The nanobody covers a patch of Ignatzschineria arsenate reductase made of one face of a helix, the loop after it and the adjoining strand, where aromatic side chains lie among charged and polar ones. All structures and binding changes here come from computer prediction, not from experiments.

Target: MIVYGIKNCDTMKKAFTWLDNHKIDYQFQDYRNPPLPAETLLELIDKIGLDQLVNKRSTSWRALSESEKKSVMERSEAVAILQAHPTLIKRPVVVTADQAFVGFSDALYSETFLK

Starting nanobody: EVQLLESGGGLVQPGGSLRLSCAASGFTSNDLAMSWVRQAPGKGPEWVSGINLITDKIYYADSVQGRFTISRDNSKNTLYLQMNSLRAEDTAVYYCARSLGSPARLRETGGGFDSRGQGTLVTVSS

Here is the predicted structure of the unmutated complex.
Amino acid sequence: MIVYGIKNCDTMKKAFTWLDNHKIDYQFQDYRNPPLPAETLLELIDKIGLDQLVNKRSTSWRALSESEKKSVMERSEAVAILQAHPTLIKRPVVVTADQAFVGFSDALYSETFLK
Amino acid sequence: EVQLLESGGGLVQPGGSLRLSCAASGFTSNDLAMSWVRQAPGKGPEWVSGINLITDKIYYADSVQGRFTISRDNSKNTLYLQMNSLRAEDTAVYYCARSLGSPARLRETGGGFDSRGQGTLVTVSS
């Protein structure tokens, strides 16, 4: 299981604390340095969808031009914009063998990992 | 390149104390955990204690809970293990380890694909 995101983020710390407390094994990958490869981003887009993956409440979203806001919501154009502005990606992003999702809540993680 | 150098081992009587140090360098943004792992003569590796580098939460094996304290110096990338109330069964080579996986993954793998130092010997004997 891989968890993607950014260090020093409260939501990331909550997710890691939850996983550690339940003794669930994971690896972490920062998605800013370096940006995720195009192949990885396309897999996330196909599994999760751009509507769920892109954080439209972020400072990075507010800084985009109207053209860029349209382009980042198109599969064919999104990768370059997400690589240039990785904080547009919601966090955490969790990828397991058979599913991928974004965000953290106790309910989501309990339903996903404690069944 | 992660580099880890353990020090502070030695001979101590039962009930005594030692403080181990691990000088660490070469960490990346993906580094998730640091741990102390020990290996007694003729036995496999045993995870002792760890810290999640992102959350700063600390974890101990049951065998050392209440006797050992892990800590780190934020300014120098140094990990410490304060060992009190030492027992003969604490005799081992102690390794500092860095992991890209969770503390639980270090326990499962014994640090097999993670970095560790050459170790420092702790002998508890009267």

Numbering is sequential along each chain, not by an antibody scheme. Initially, the binder's CDR1 hydrogen-bonds to target Lys7 and Asp30, CDR2 sits against the helix from Lys13 to Asp20, and CDR3 meets the loop at Asp25 and Tyr26. Each round is compared with the baseline, the best design so far.

## Round 1: Ile54 and Ser102

With leucine in place of Ile54 and histidine in place of Ser102, predicted binding is much weaker. Ile54 in CDR2 normally rests against target Lys7, Phe16 and Phe28, while Ser102 in CDR3 hydrogen-bonds to target Asp25 and pairs backbones with Tyr26. The mutant cannot be placed reliably, and either mutation could be responsible.

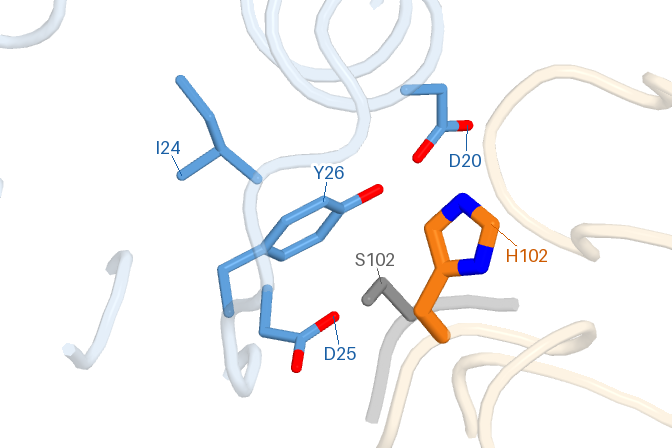
Histidine (orange) in place of Ser102 (gray), with target Asp20, Ile24, Asp25 and Tyr26 in blue. Throughout, dashed lines are the polar contacts of just the one model drawn; the discussion ignores those that don't recur across predictions.

## Round 2: Ile54

Tryptophan in place of Ile54 is strongly disfavored by the calculation. No dependable complex emerges, probably because the indole is too large for the space by target Phe16 and Phe28.

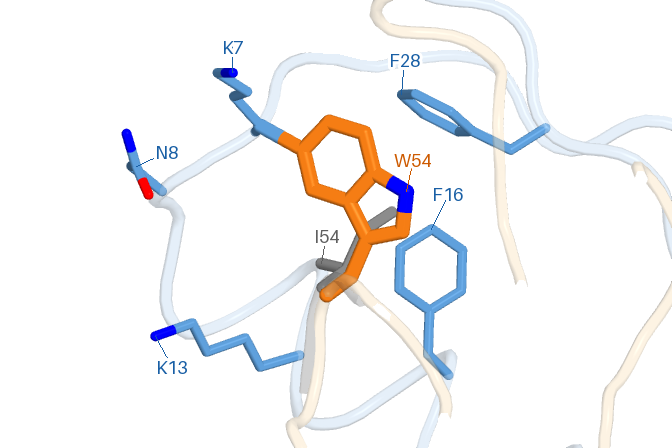
Tryptophan in place of Ile54, near target Lys7, Phe16 and Phe28.

## Round 3: Leu32 and Gly101

Isoleucine in place of Leu32 and arginine in place of Gly101 leave predicted binding about the same. In CDR1, Ile32 keeps target Tyr26 and adds Gln27 and Phe28. In CDR3, where glycine only grazed target Tyr26, arginine forms a salt bridge with Asp25 and leans on Gln27. Despite the added contacts, neither mutation is kept.

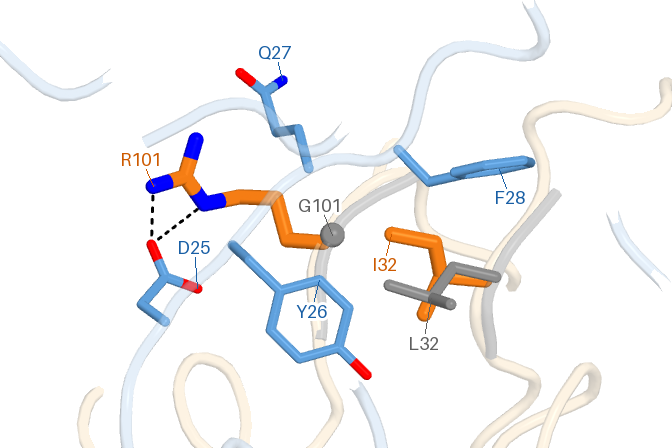
Isoleucine in place of Leu32 and arginine in place of Gly101, along target Asp25 to Phe28.

## Round 4: Gly101

Arginine in place of Gly101, alone, is level with the baseline by the score and is not kept. It again reaches target Asp25 and Gln27; perhaps the cost of desolvating the charges offsets the salt bridge.

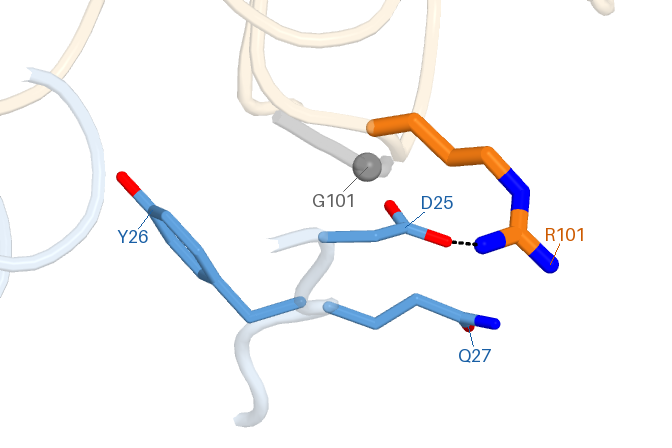
Arginine in place of Gly101, beside target Asp25, Tyr26 and Gln27.

## Round 5: Asn52

The modelled interaction gets far weaker with aspartate in place of Asn52. This CDR2 amide hydrogen-bonds to target Asp20 and Tyr26. Aspartate removes a donor and would bring a negative charge beside Asp20, which may be why no convincing arrangement remains.

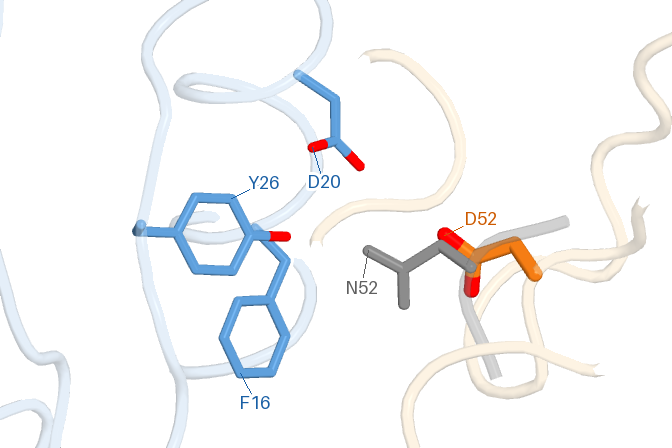
Aspartate in place of Asn52, near target Phe16, Asp20 and Tyr26.

## Round 6: Tyr59 and Gly101

Lysine in place of Tyr59, together with phenylalanine in place of Gly101, is inferior by the score. The pair removes a CDR2 ring that touches and hydrogen-bonds to target Asp20, and adds bulk near target Tyr26. The new contacts are uncertain, and the two effects cannot be separated.

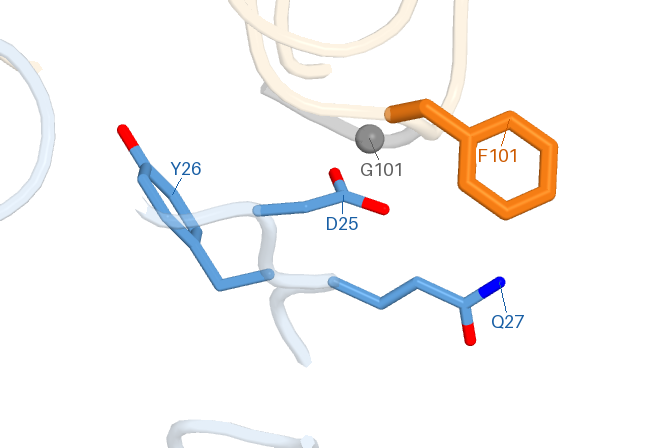
Phenylalanine in place of Gly101, beside target Asp25, Tyr26 and Gln27.

## Round 7: Asn52 and Gly101

Phenylalanine in place of Asn52 plus tyrosine in place of Gly101 makes predicted binding much weaker. The binder has no trustworthy placement. Losing the amide's hydrogen bonds to target Asp20 and Tyr26 is a plausible cause, though the new tyrosine may contribute.

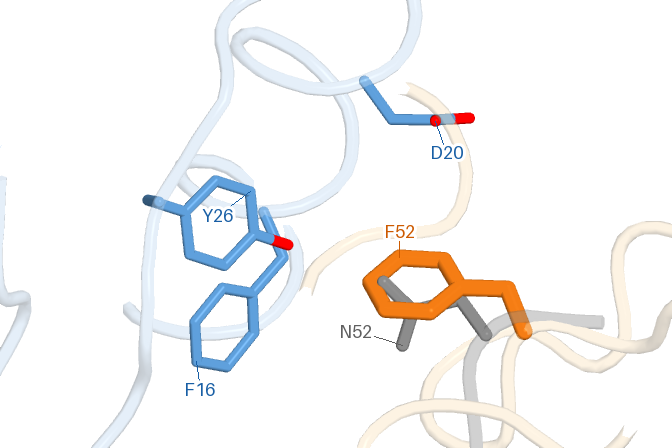
Phenylalanine in place of Asn52, near target Phe16, Asp20 and Tyr26.

## Round 8: Thr28 and Ile54

Tryptophan in place of Thr28 and tyrosine in place of Ile54 are heavily disfavored by the calculation. Their contacts cannot be read reliably. Thr28 in CDR1 only brushes target Lys7, so crowding at binder position 54 seems the likelier cause, although it is not isolated here.

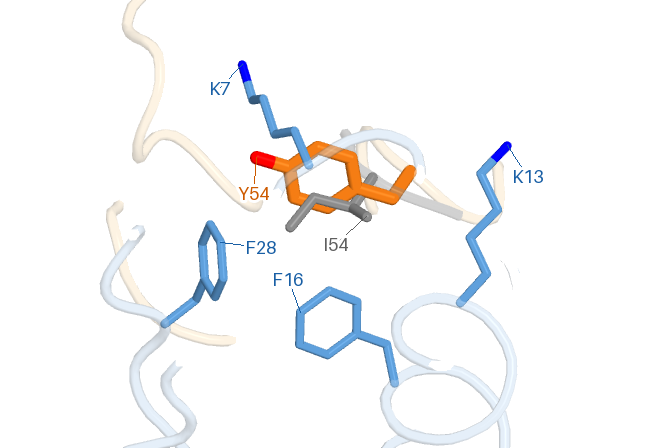
Tyrosine in place of Ile54, near target Lys7, Phe16 and Phe28.

## Round 9: Arg105

Tyrosine in place of Arg105 leaves the modelled interaction essentially unchanged. Either CDR3 side chain lies against target Asp25, and binder Arg107 now approaches the similarly charged target Lys23. The starting design remains the baseline.

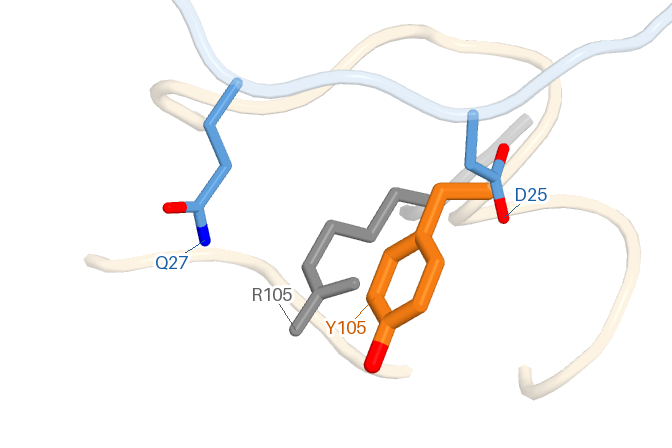
Tyrosine in place of Arg105, beside target Asp25 and Gln27.

## Round 10: Lys57

With asparagine in place of Lys57, predicted binding is stronger. The CDR2 lysine merely rested on target Thr17, whereas asparagine hydrogen-bonds to it, and binder Glu108 gains contact with target Lys23. A short, neutral amide seems the better partner for the threonine. Asn57 joins the baseline.

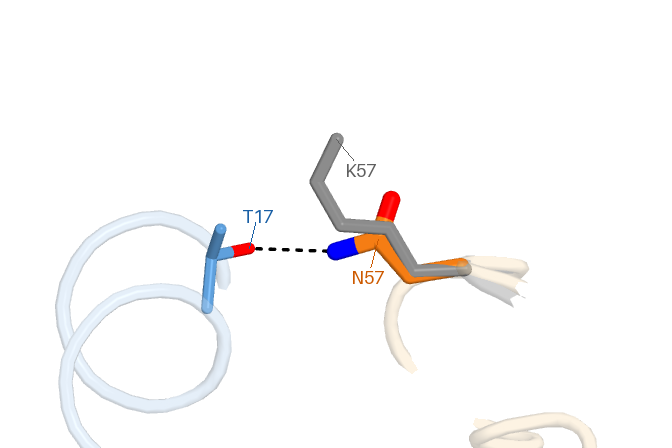
Asparagine in place of Lys57, next to target Thr17.

## Round 11: Thr55 and Arg105

Valine in place of Thr55 and lysine in place of Arg105 weaken the modelled interaction. In CDR2, valine keeps target Lys13 and Phe16 and adds Met12. Lys105 still touches target Asp25 but lacks the salt bridge that arginine makes in this baseline, and binder Glu108 leaves target Lys23. Either mutation could account for the drop.

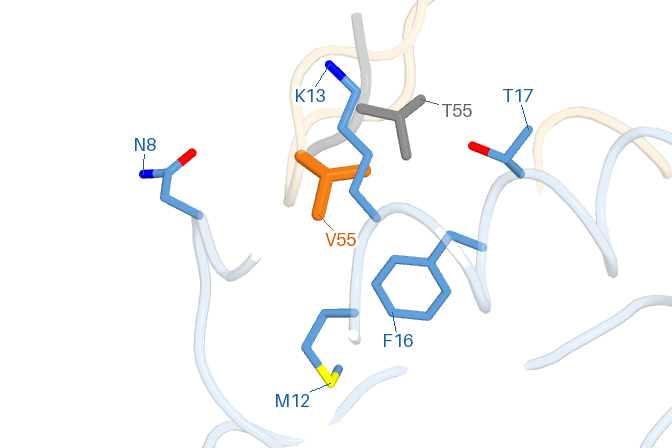
Valine in place of Thr55, near target Met12, Lys13 and Phe16.

## Round 12: Tyr59

Leucine in place of Tyr59 roughly ties with the baseline by the score and is not kept. Leucine hardly reaches target Asp20, where the ring rested, and the binder shifts. Its Asn52 loses the bond to target Tyr26, and its Ile54 trades target Phe16 and Phe28 for Lys13. New contacts from binder Asp31 to target Lys7 and binder Leu32 to target Phe16 may compensate.

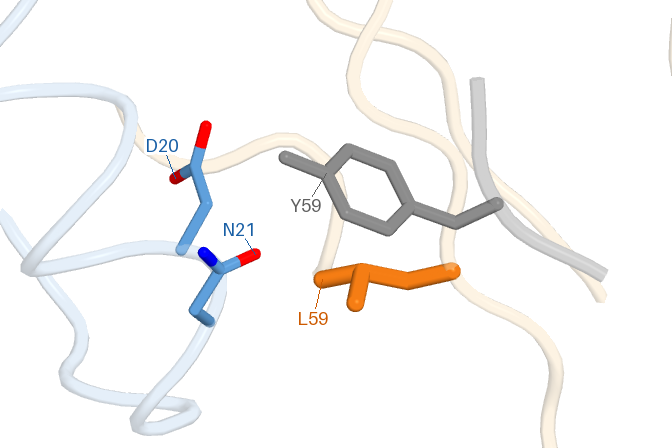
Leucine in place of Tyr59, beside target Asp20 and Asn21.

## Round 13: Tyr59

Tryptophan in place of Tyr59 is far inferior by the score. No credible complex is found, suggesting that the larger ring cannot settle against target Asp20 as tyrosine does.

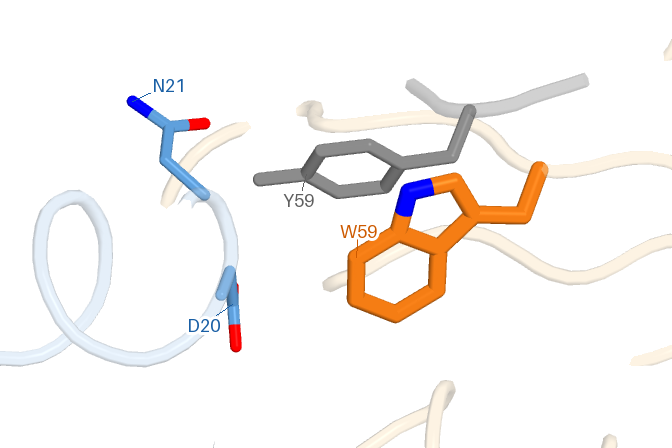
Tryptophan in place of Tyr59, beside target Asp20 and Asn21.

## Round 14: Gly101 and Pro103

With arginine in place of Gly101 and leucine in place of Pro103, the modelled interaction gets much stronger. Where glycine barely reached the target, Arg101 forms a salt bridge with Asp25 and lies against Gln27. Pro103 touched target Asp20, but leucine has no consistent partner. Binder Ser102 exchanges a backbone hydrogen bond to target Asp25 for bonds to the backbone of Ile24 and Tyr26. Binder Tyr59 gains a hydrogen bond to target Asn21, while binder Glu108 loses target Lys23.

Arg101 alone made no difference in the starting design, so removing proline may let CDR3 settle more favorably. However, Leu103 is never tested alone, and Asn57 is now present too. Both mutations enter the baseline.

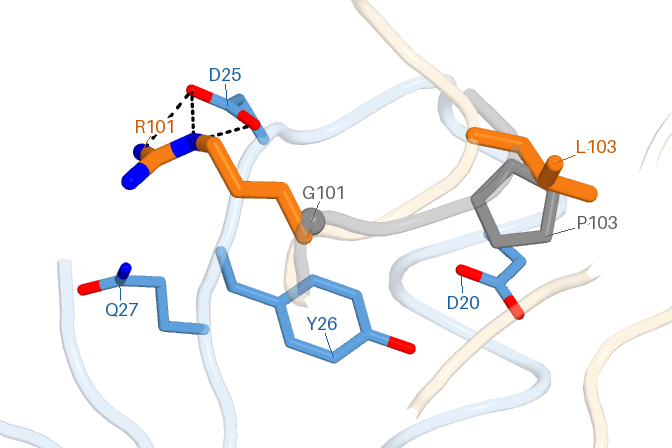
Arginine in place of Gly101 and leucine in place of Pro103, near target Asp20, Asp25 and Gln27.

## Round 15: Ser102 and Arg107

Histidine in place of Ser102 with asparagine in place of Arg107 sharply weakens predicted binding. Serine hydrogen-bonds to the target loop's backbone, while Arg107 bonds to the backbone of target Asp20 and touches Lys23. The mutant's placement is unresolved. Together with round 1, this suggests histidine is too bulky here, though neither round isolates it.

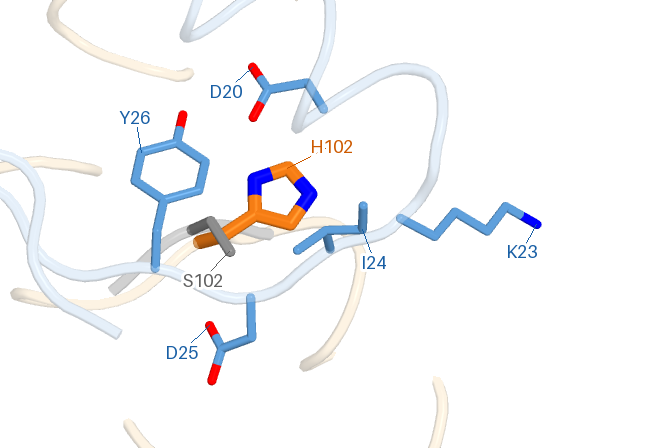
Histidine in place of Ser102, near target Ile24, Asp25 and Tyr26.

## Round 16: Ala104

Proline in place of Ala104 is disfavored by the calculation. Alanine nestles against target Lys23, Ile24 and Asp25; proline keeps only Lys23. Binder Ser102 switches a hydrogen bond from target Ile24 to Asp25, and binder Arg107 loses its bond to target Asp20 and its packing against Lys23. The rigid ring probably distorts CDR3.

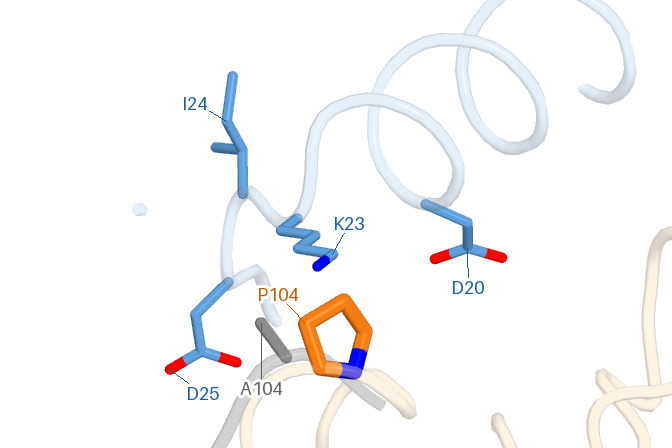
Proline in place of Ala104, beside target Lys23, Ile24 and Asp25.

## Round 17: Thr55

Valine in place of Thr55, now alone, gives weaker predicted binding. Both side chains touch target Lys13 and Phe16, so the contacts do not explain the loss. Their similar shapes suggest that threonine's hydroxyl matters.

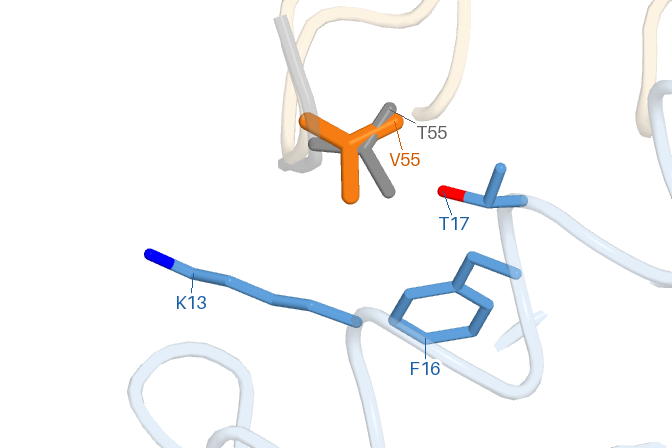
Valine in place of Thr55, near target Lys13, Phe16 and Thr17.

## What this target wants

The best design carries Asn57, Arg101 and Leu103, and its predicted binding is much stronger than that of the starting nanobody.

Its sequence: EVQLLESGGGLVQPGGSLRLSCAASGFTSNDLAMSWVRQAPGKGPEWVSGINLITDNIYYADSVQGRFTISRDNSKNTLYLQMNSLRAEDTAVYYCARSLRSLARLRETGGGFDSRGQGTLVTVSS

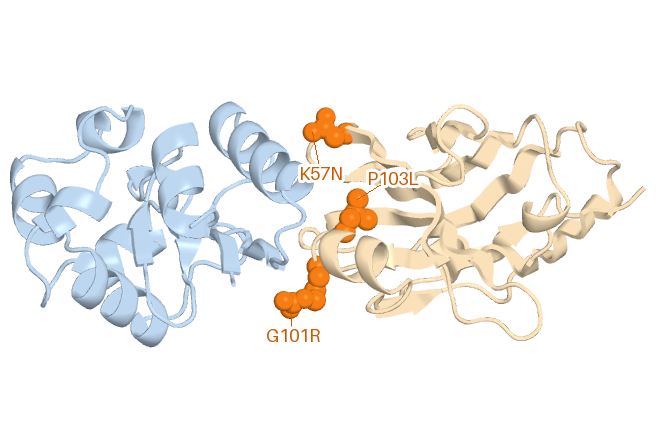
The final complex, with the target pale blue, the binder pale orange and the mutated side chains as orange spheres.

Against the target helix, the predictions favor a closely fitted CDR2: an amide at binder position 52 for target Asp20 and Tyr26, isoleucine at 54 for Phe16 and Phe28, threonine at 55 for Lys13 and Phe16, and asparagine at 57 for Thr17. Tyrosine at 59 suits target Asp20 and Asn21, although leucine is tolerated in an earlier baseline.

Along the target loop, they favor small CDR3 residues, Ser102 and Ala104, flanked by arginines at 101 and 105 that pair with target Asp25. The gain with Arg101 appears only in the design that also has Leu103 and Asn57, so a new salt bridge alone is no guarantee.

The predictions argue against aspartate at 52, tryptophan at 54 or 59, valine at 55 and proline at 104. Phenylalanine at 52, tyrosine at 54 and histidine at 102 also look unfavorable, though that evidence comes only from paired mutations.